# Side-chain changes in a minibinder against ribosomal protein bL25

The target was large ribosomal subunit protein bL25 from Candidatus Cloacimonadota.

Target sequence: MIFTLEAQTRKTLKKSDLTQLRAQGIIPAVLYGPNVDTKSISINQAEFMRCYKKSFTELAFYEIHVDGKKYHTILKDKLIHPVRRDFLHLDFQVIPTEVEMEFELPINYIGEAEGIKEGGFVDIVQRTVKVVCQATNLPDNITVDLSPLHIGDAVRIKDLIQGEWVYSDDEEEVLVVVHAQVEEEEEAEEGEEGLGEGAEAEAAGGAEAETTEE

Starting binder sequence: NVAAEMWREMRREEEREIEEELEKLKEKGLPDPESKFLVRLKIRAKRFKKVVKELREYQERRRRNQ

A model of the two together, with the target as the first chain:
Amino acid sequence: MIFTLEAQTRKTLKKSDLTQLRAQGIIPAVLYGPNVDTKSISINQAEFMRCYKKSFTELAFYEIHVDGKKYHTILKDKLIHPVRRDFLHLDFQVIPTEVEMEFELPINYIGEAEGIKEGGFVDIVQRTVKVVCQATNLPDNITVDLSPLHIGDAVRIKDLIQGEWVYSDDEEEVLVVVHAQVEEEEEAEEGEEGLGEGAEAEAAGGAEAETTEE
Amino acid sequence: NVAAEMWREMRREEEREIEEELEKLKEKGLPDPESKFLVRLKIRAKRFKKVVKELREYQERRRRNQ
Repeated sequence: MIFTLEAQTRKTLKKSDLTQLRAQGIIPAVLYGPNVDTKSISINQAEFMRCYKKSFTELAFYEIHVDGKKYHTILKDKLIHPVRRDFLHLDFQVIPTEVEMEFELPINYIGEAEGIKEGGFVDIVQRTVKVVCQATNLPDNITVDLSPLHIGDAVRIKDLIQGEWVYSDDEEEVLVVVHAQVEEEEEAEEGEEGLGEGAEAEAAGGAEAETTEE
Repeated sequence: NVAAEMWREMRREEEREIEEELEKLKEKGLPDPESKFLVRLKIRAKRFKKVVKELREYQERRRRNQ
């Protein structure tokens, strides 16, 4: 999906000036590319937030308008305040169309695994996948259907849909696994407190007889 | 795929350079999150220009040989 943002060139500013911009509803950002020297720009926070909220399930492109020029970009990185959760800085990368680039695509997991009906649970290991292609050949996301998966089944990079792109992750990398019910998870969270109740009966099995003080 | 390998190599080199520069910042004191972000941004912008230039040169050589 493609969003349009209006931007204004800004001077490189000291920290107190950037804080003032943020207080006015403006996010400081940077734009750069292979033929574009790094530009300091300003983006309206409300306008950016409207676009960003729609971009969680598909890779989003941003057409940045600054100084009468248009730049086709992606949001490469963002800095968010750890407590307030507001945007402190944005990083826009200009995309060349004539080369194959690496993109990080969201994986769209759909359906309900058969393994859940069997008492298992789904463990999503990876929510994105890296692909290399020209921007014109890029899908919005990669869809993985969980429905046919039973306990012990996994989906790997090599199992993904093929297209006019190359997956750059290792083809044996696991994206999702259906596990059997996890007793270790209960032990890790509750078992330490419950261990005293049951472990003495278990511990009578040898090594614990010598270390009963423990 | 040559392009995929070039991007993987550049990612490894970028992360290595970032770690080195962040270590230098730690030696001068604990850096704030904005300083860490700007270091990462600077290195990423540099490495991105480099890898795109290398990809263009590779594609040009391939066209001449085909």

All structures and binding outcomes described here were computed rather than measured.

Design 1. Arg44→Leu and Lys49→Arg were made in helix 2 of the starting binder, the initial template. Arg44 had formed salt bridges with target Asp77 and Asp91, and Lys49 with target Asp37. The pair was predicted to weaken binding greatly. Leu44 touched target Tyr32 and Lys76, while Arg49 hydrogen-bonded to the backbone of target Gly33 and Val36. Losing the salt bridges probably outweighed these contacts.

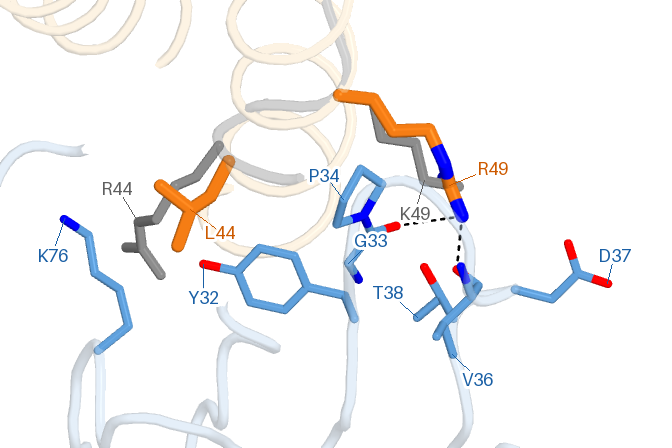
Arg44→Leu and Lys49→Arg near target Tyr32, Asp37 and Lys76, with old side chains gray, new ones orange and target residues blue. Dashes in these pictures mark polar contacts in a single prediction; only those that persist from model to model count as bonds in the text.

Design 2. Arg8→Leu replaced a helix 1 residue that hydrogen-bonded to the backbone of target Ser168. This design came out far behind in the prediction and could not be placed reliably on the target. A leucine side chain cannot donate that bond, which may have contributed.

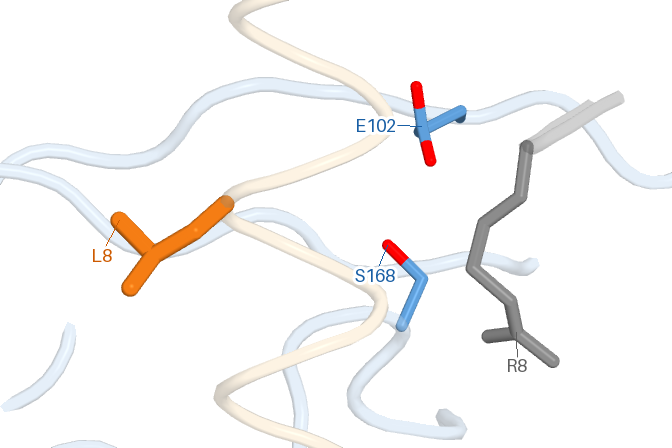
Arg8→Leu, overlaid on the template's pose, near target Glu102 and Ser168.

Design 3. Phe37→Ile altered helix 2 where the ring lay against target Asp77, Lys78, Leu79 and His89. Much weaker binding was predicted. Isoleucine reached only Leu79 and His89, and binder Glu34 and Leu41 also lost contacts, suggesting that the shorter, branched side chain filled this site poorly.

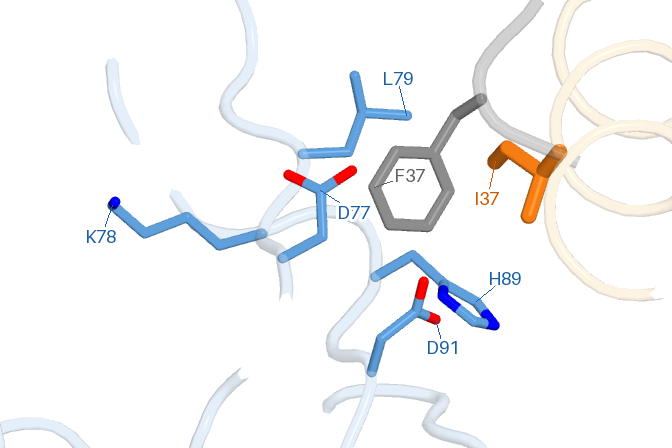
Phe37→Ile beside target Asp77, Lys78, Leu79 and His89.

Design 4. Ala4→Gly removed a helix 1 methyl group that rested on target Val132. The change was predicted to be neutral and was not retained. Glycine only grazed Val132, and binder Arg8 shifted its hydrogen bond from the backbone to the side chain of target Ser168. The methyl group apparently contributed little.

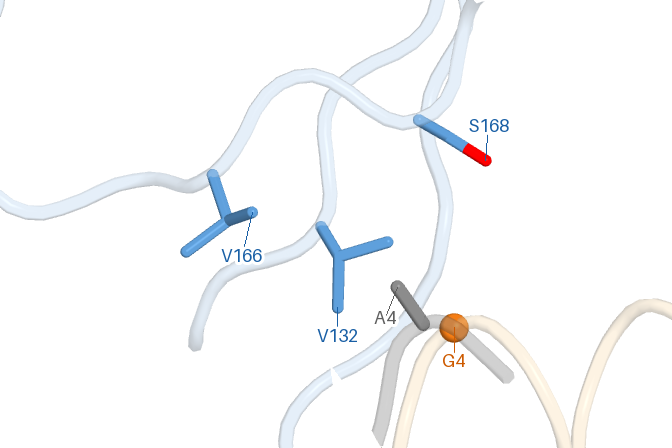
Ala4→Gly near target Val132, Val166 and Ser168.

Design 5. Leu41→Trp and Gln59→Val were combined in helix 2. Leu41 had contacted target Val30, Tyr32 and Asp91, and Gln59 target Val99. The design was predicted to bind more tightly and became the template. Trp41 lay against target Val30 and Thr38, Val59 made no lasting contact, and binder Trp7 gained contact with target Val132. The broad indole may have covered its patch better, although neither change was tested alone.

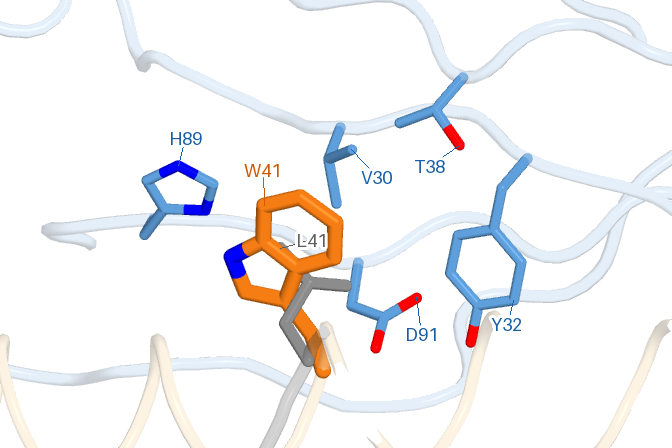
Leu41→Trp among target Val30, Tyr32, Thr38 and Asp91.

Design 6. Glu15→Asp in helix 1 accompanied Arg56→His in helix 2. Glu15 had no stable target partner, while Arg56 in this template touched target Val99. Predicted binding was essentially unchanged, and the template stood. Asp15 remained unengaged, and His56 kept the Val99 contact while adding a hydrogen bond to target Glu98. That gain may have been offset by binder Phe48 losing contact with target Pro96.

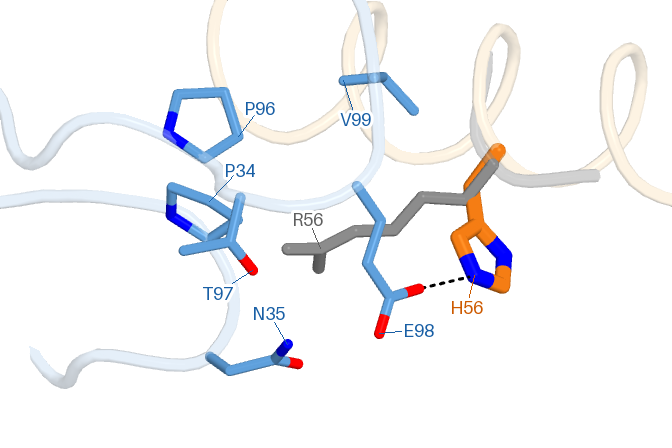
Arg56→His near target Pro96, Glu98 and Val99.

Design 7. Glu15→Arg reversed the charge at the same noncontacting binder position. It came out level in the prediction and was set aside. Arg15 likewise found no steady partner, which probably explained the tolerance. A new salt bridge between binder Arg40 and target Asp77 brought no evident advantage.

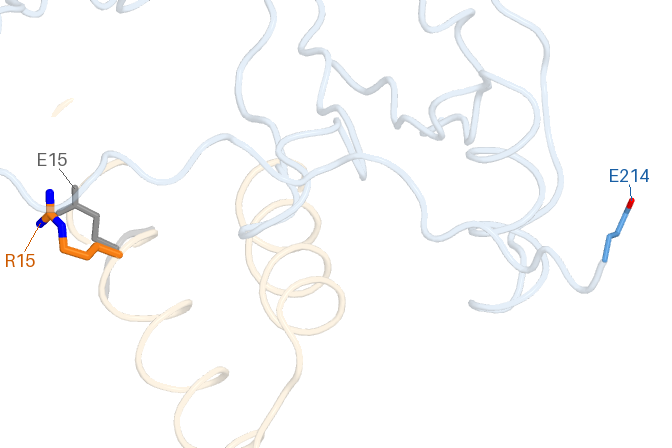
Glu15→Arg shown with target Glu214.

Design 8. Phe37→His changed the binder ring lying against target Asp77, Lys78, Leu79 and His89. The substitution was predicted to be beneficial and was carried into the template. Histidine preserved those contacts and hydrogen-bonded to target Asp91, which also gained contact with binder Trp41 but lost its salt bridge to binder Arg44. A flat ring with polar nitrogens probably suited this partly charged surface by supplying both packing and hydrogen bonding.

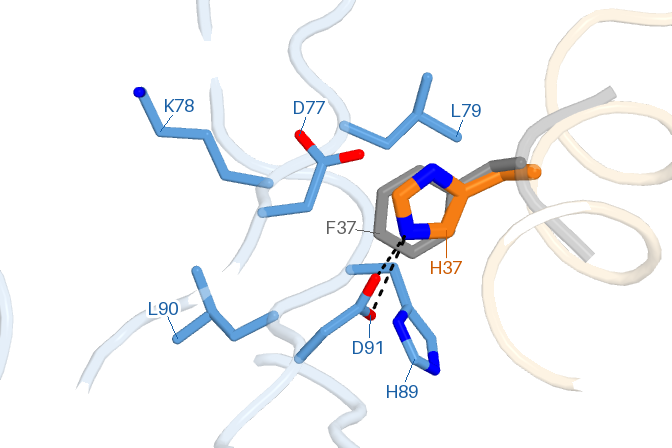
Phe37→His beside target Asp77, Leu79, His89 and Asp91.

Design 9. Trp41→Met replaced the helix 2 indole that covered target Val30, Thr38 and Asp91. The change was expected neither to help nor to hurt, so tryptophan stayed. Methionine reached the same residues, suggesting that a long, flexible hydrophobic side chain could stand in for the aromatic one.

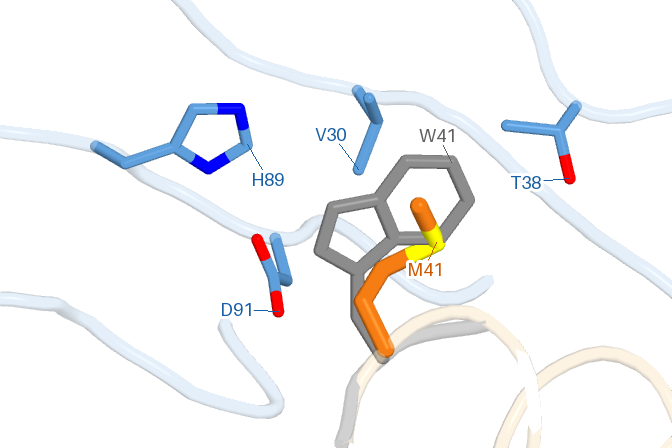
Trp41→Met against target Val30, Thr38 and Asp91.

Design 10. Pro33→Arg and Lys49→Arg were introduced in helix 2, where Pro33 had brushed target Leu79 and Lys49 had touched target Gly33. Together they were predicted to be neutral, and neither was kept. Arg33 contacted target Leu79 and Pro82 and hydrogen-bonded to the Ile80 backbone. Arg49 hydrogen-bonded to target Thr38 and the backbone of Gly33 and Val36. The cost of ordering and desolvating long, charged side chains may have cancelled these gains. Tolerance of Arg49 here pointed to Arg44→Leu as the likelier liability in design 1.

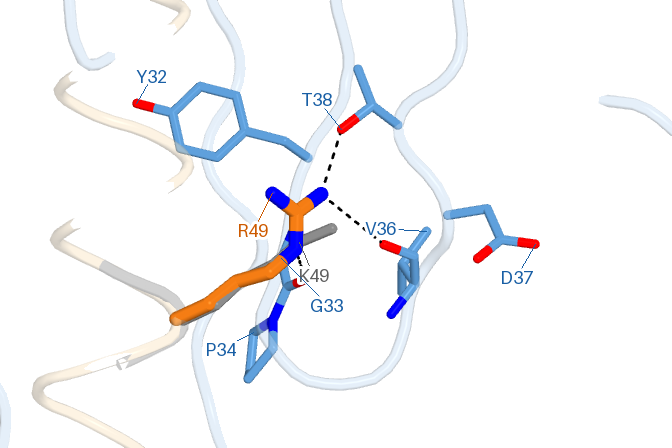
Lys49→Arg near target Gly33, Val36 and Thr38.

Design 11. Trp7→Tyr altered a helix 1 residue that hydrogen-bonded to the backbone of target Glu100 and lay across Met101, Glu102 and Val132. The prediction showed little difference, and the template was retained. Tyrosine reproduced these interactions, presumably because it too combines an aromatic face with a hydrogen-bond donor.

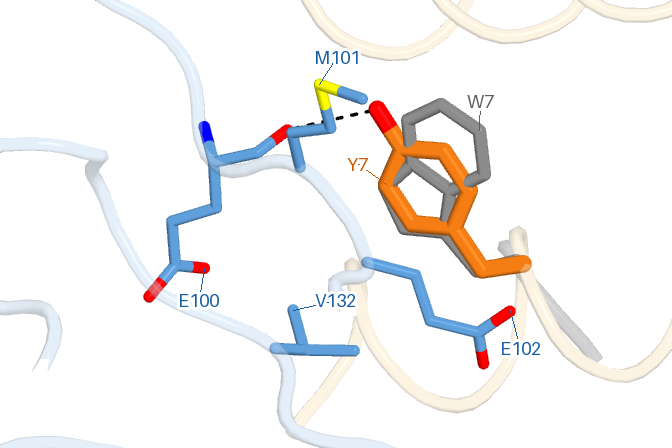
Trp7→Tyr beside target Glu100, Met101, Glu102 and Val132.

Design 12. Ala4→Ile and His37→Lys changed both binder helices. Ala4 had touched target Val132, while His37 had occupied the site around target Leu79 and His89 and bonded to Asp91. The combination was predicted to be strongly deleterious and was discarded. No reliable binding arrangement emerged, so contacts could not explain the result. Crowding at position 4 and loss of the ring at position 37 were both plausible causes.

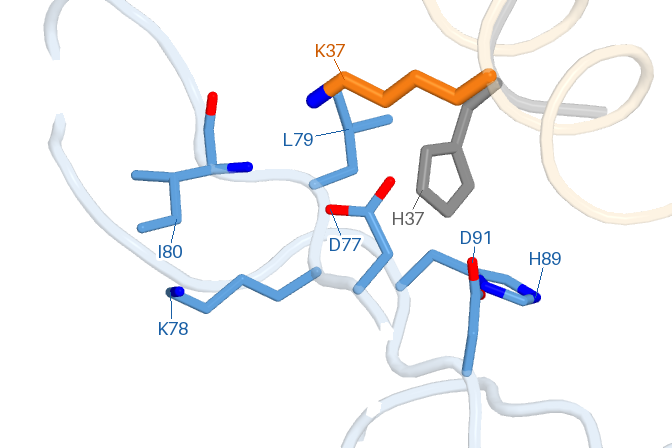
His37→Lys, overlaid on the template's pose, near target Asp77, Leu79, His89 and Asp91.

Design 13. His37→Phe was paired with Val52→Ile in helix 2. His37 had hydrogen-bonded to target Asp91, and Val52 had rested against target Pro34 and Pro96. This design came out behind in the prediction and was not adopted. Ile52 kept both proline contacts, whereas Phe37 lost the bond to Asp91, although binder Arg44 regained its salt bridge there. Together with design 8, this implicated the loss of histidine, without excluding an effect of Ile52.

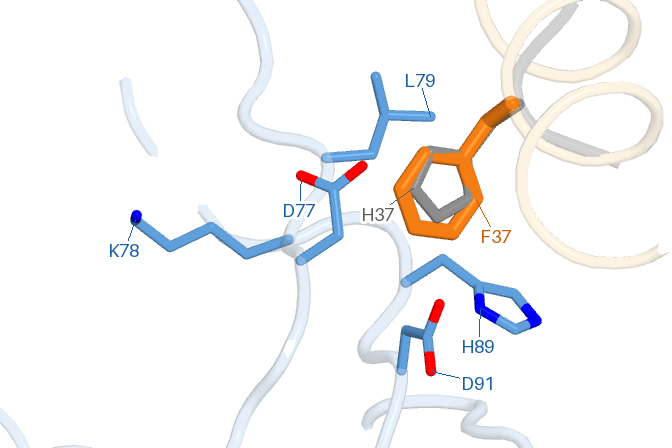
His37→Phe beside target Asp77, Leu79, His89 and Asp91.

Design 14. Ala3→Val enlarged a helix 1 residue that touched target Glu100. Binding was predicted to stay about the same, and alanine was kept. Valine only skimmed target Glu100 and Val132, so its extra bulk apparently added no useful packing.

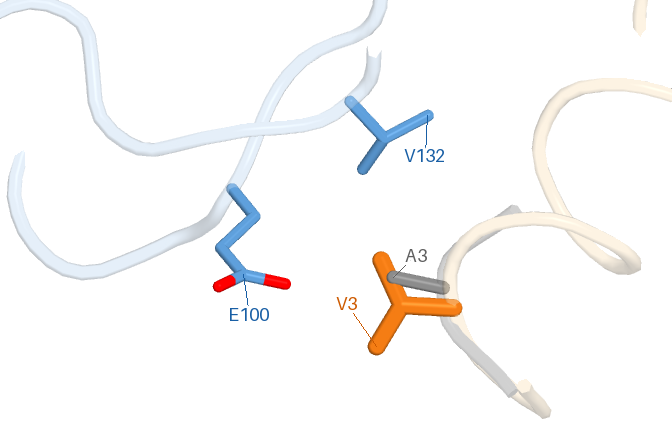
Ala3→Val near target Glu100 and Val132.

Design 15. Arg56→Gln removed a positive charge from helix 2 where it met target Val99. The change was predicted to be neutral, leaving the template in place. Glutamine maintained that contact, as histidine had, suggesting that the charge was dispensable.

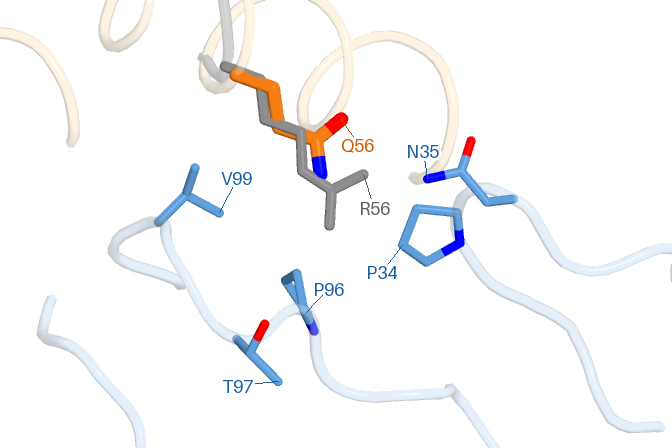
Arg56→Gln near target Asn35, Pro96 and Val99.

The best design overall was design 8, which carried Phe37→His, Leu41→Trp and Gln59→Val. Its interface was modelled with confidence, and it was predicted to bind more tightly than the starting binder.

Final binder sequence: NVAAEMWREMRREEEREIEEELEKLKEKGLPDPESKHLVRWKIRAKRFKKVVKELREYVERRRRNQ

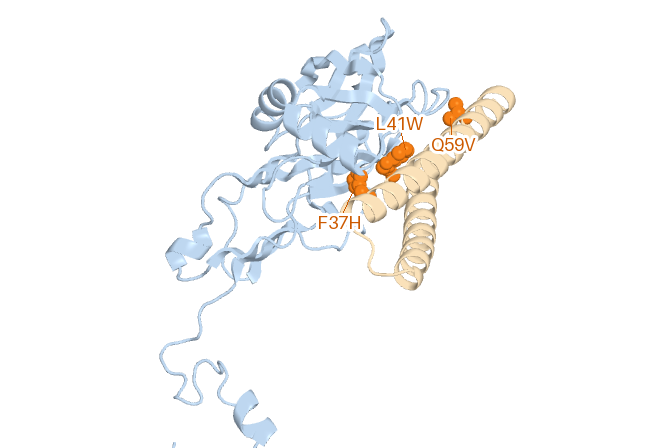
The final complex, with the target pale blue, the binder pale orange and the changed side chains His37, Trp41 and Val59 as orange spheres.

The predictions favored an interface carried mainly by binder helix 2. Position 37 did best with histidine, a ring able to hydrogen-bond to target Asp91, while position 41 accepted a large hydrophobic residue, tryptophan or methionine, over target Val30 and Thr38. Binder Arg44 supplied a positive charge opposite target Asp77. Binder Phe48 and Val52 provided hydrophobic packing around target Pro34 and Pro96, although neither was probed alone. In helix 1, an aromatic hydrogen-bond donor suited position 7, and a small residue sufficed at position 4.

The predictions disfavored isoleucine at binder position 37 and leucine at position 8, even though Arg8 made no steady contact in the final model. Leu44, Lys37 and Ile4 were also suspect, but were seen only in paired changes. Substitutions at binder positions 3, 15, 33, 49 and 56 offered no predicted gain, even where they added hydrogen bonds.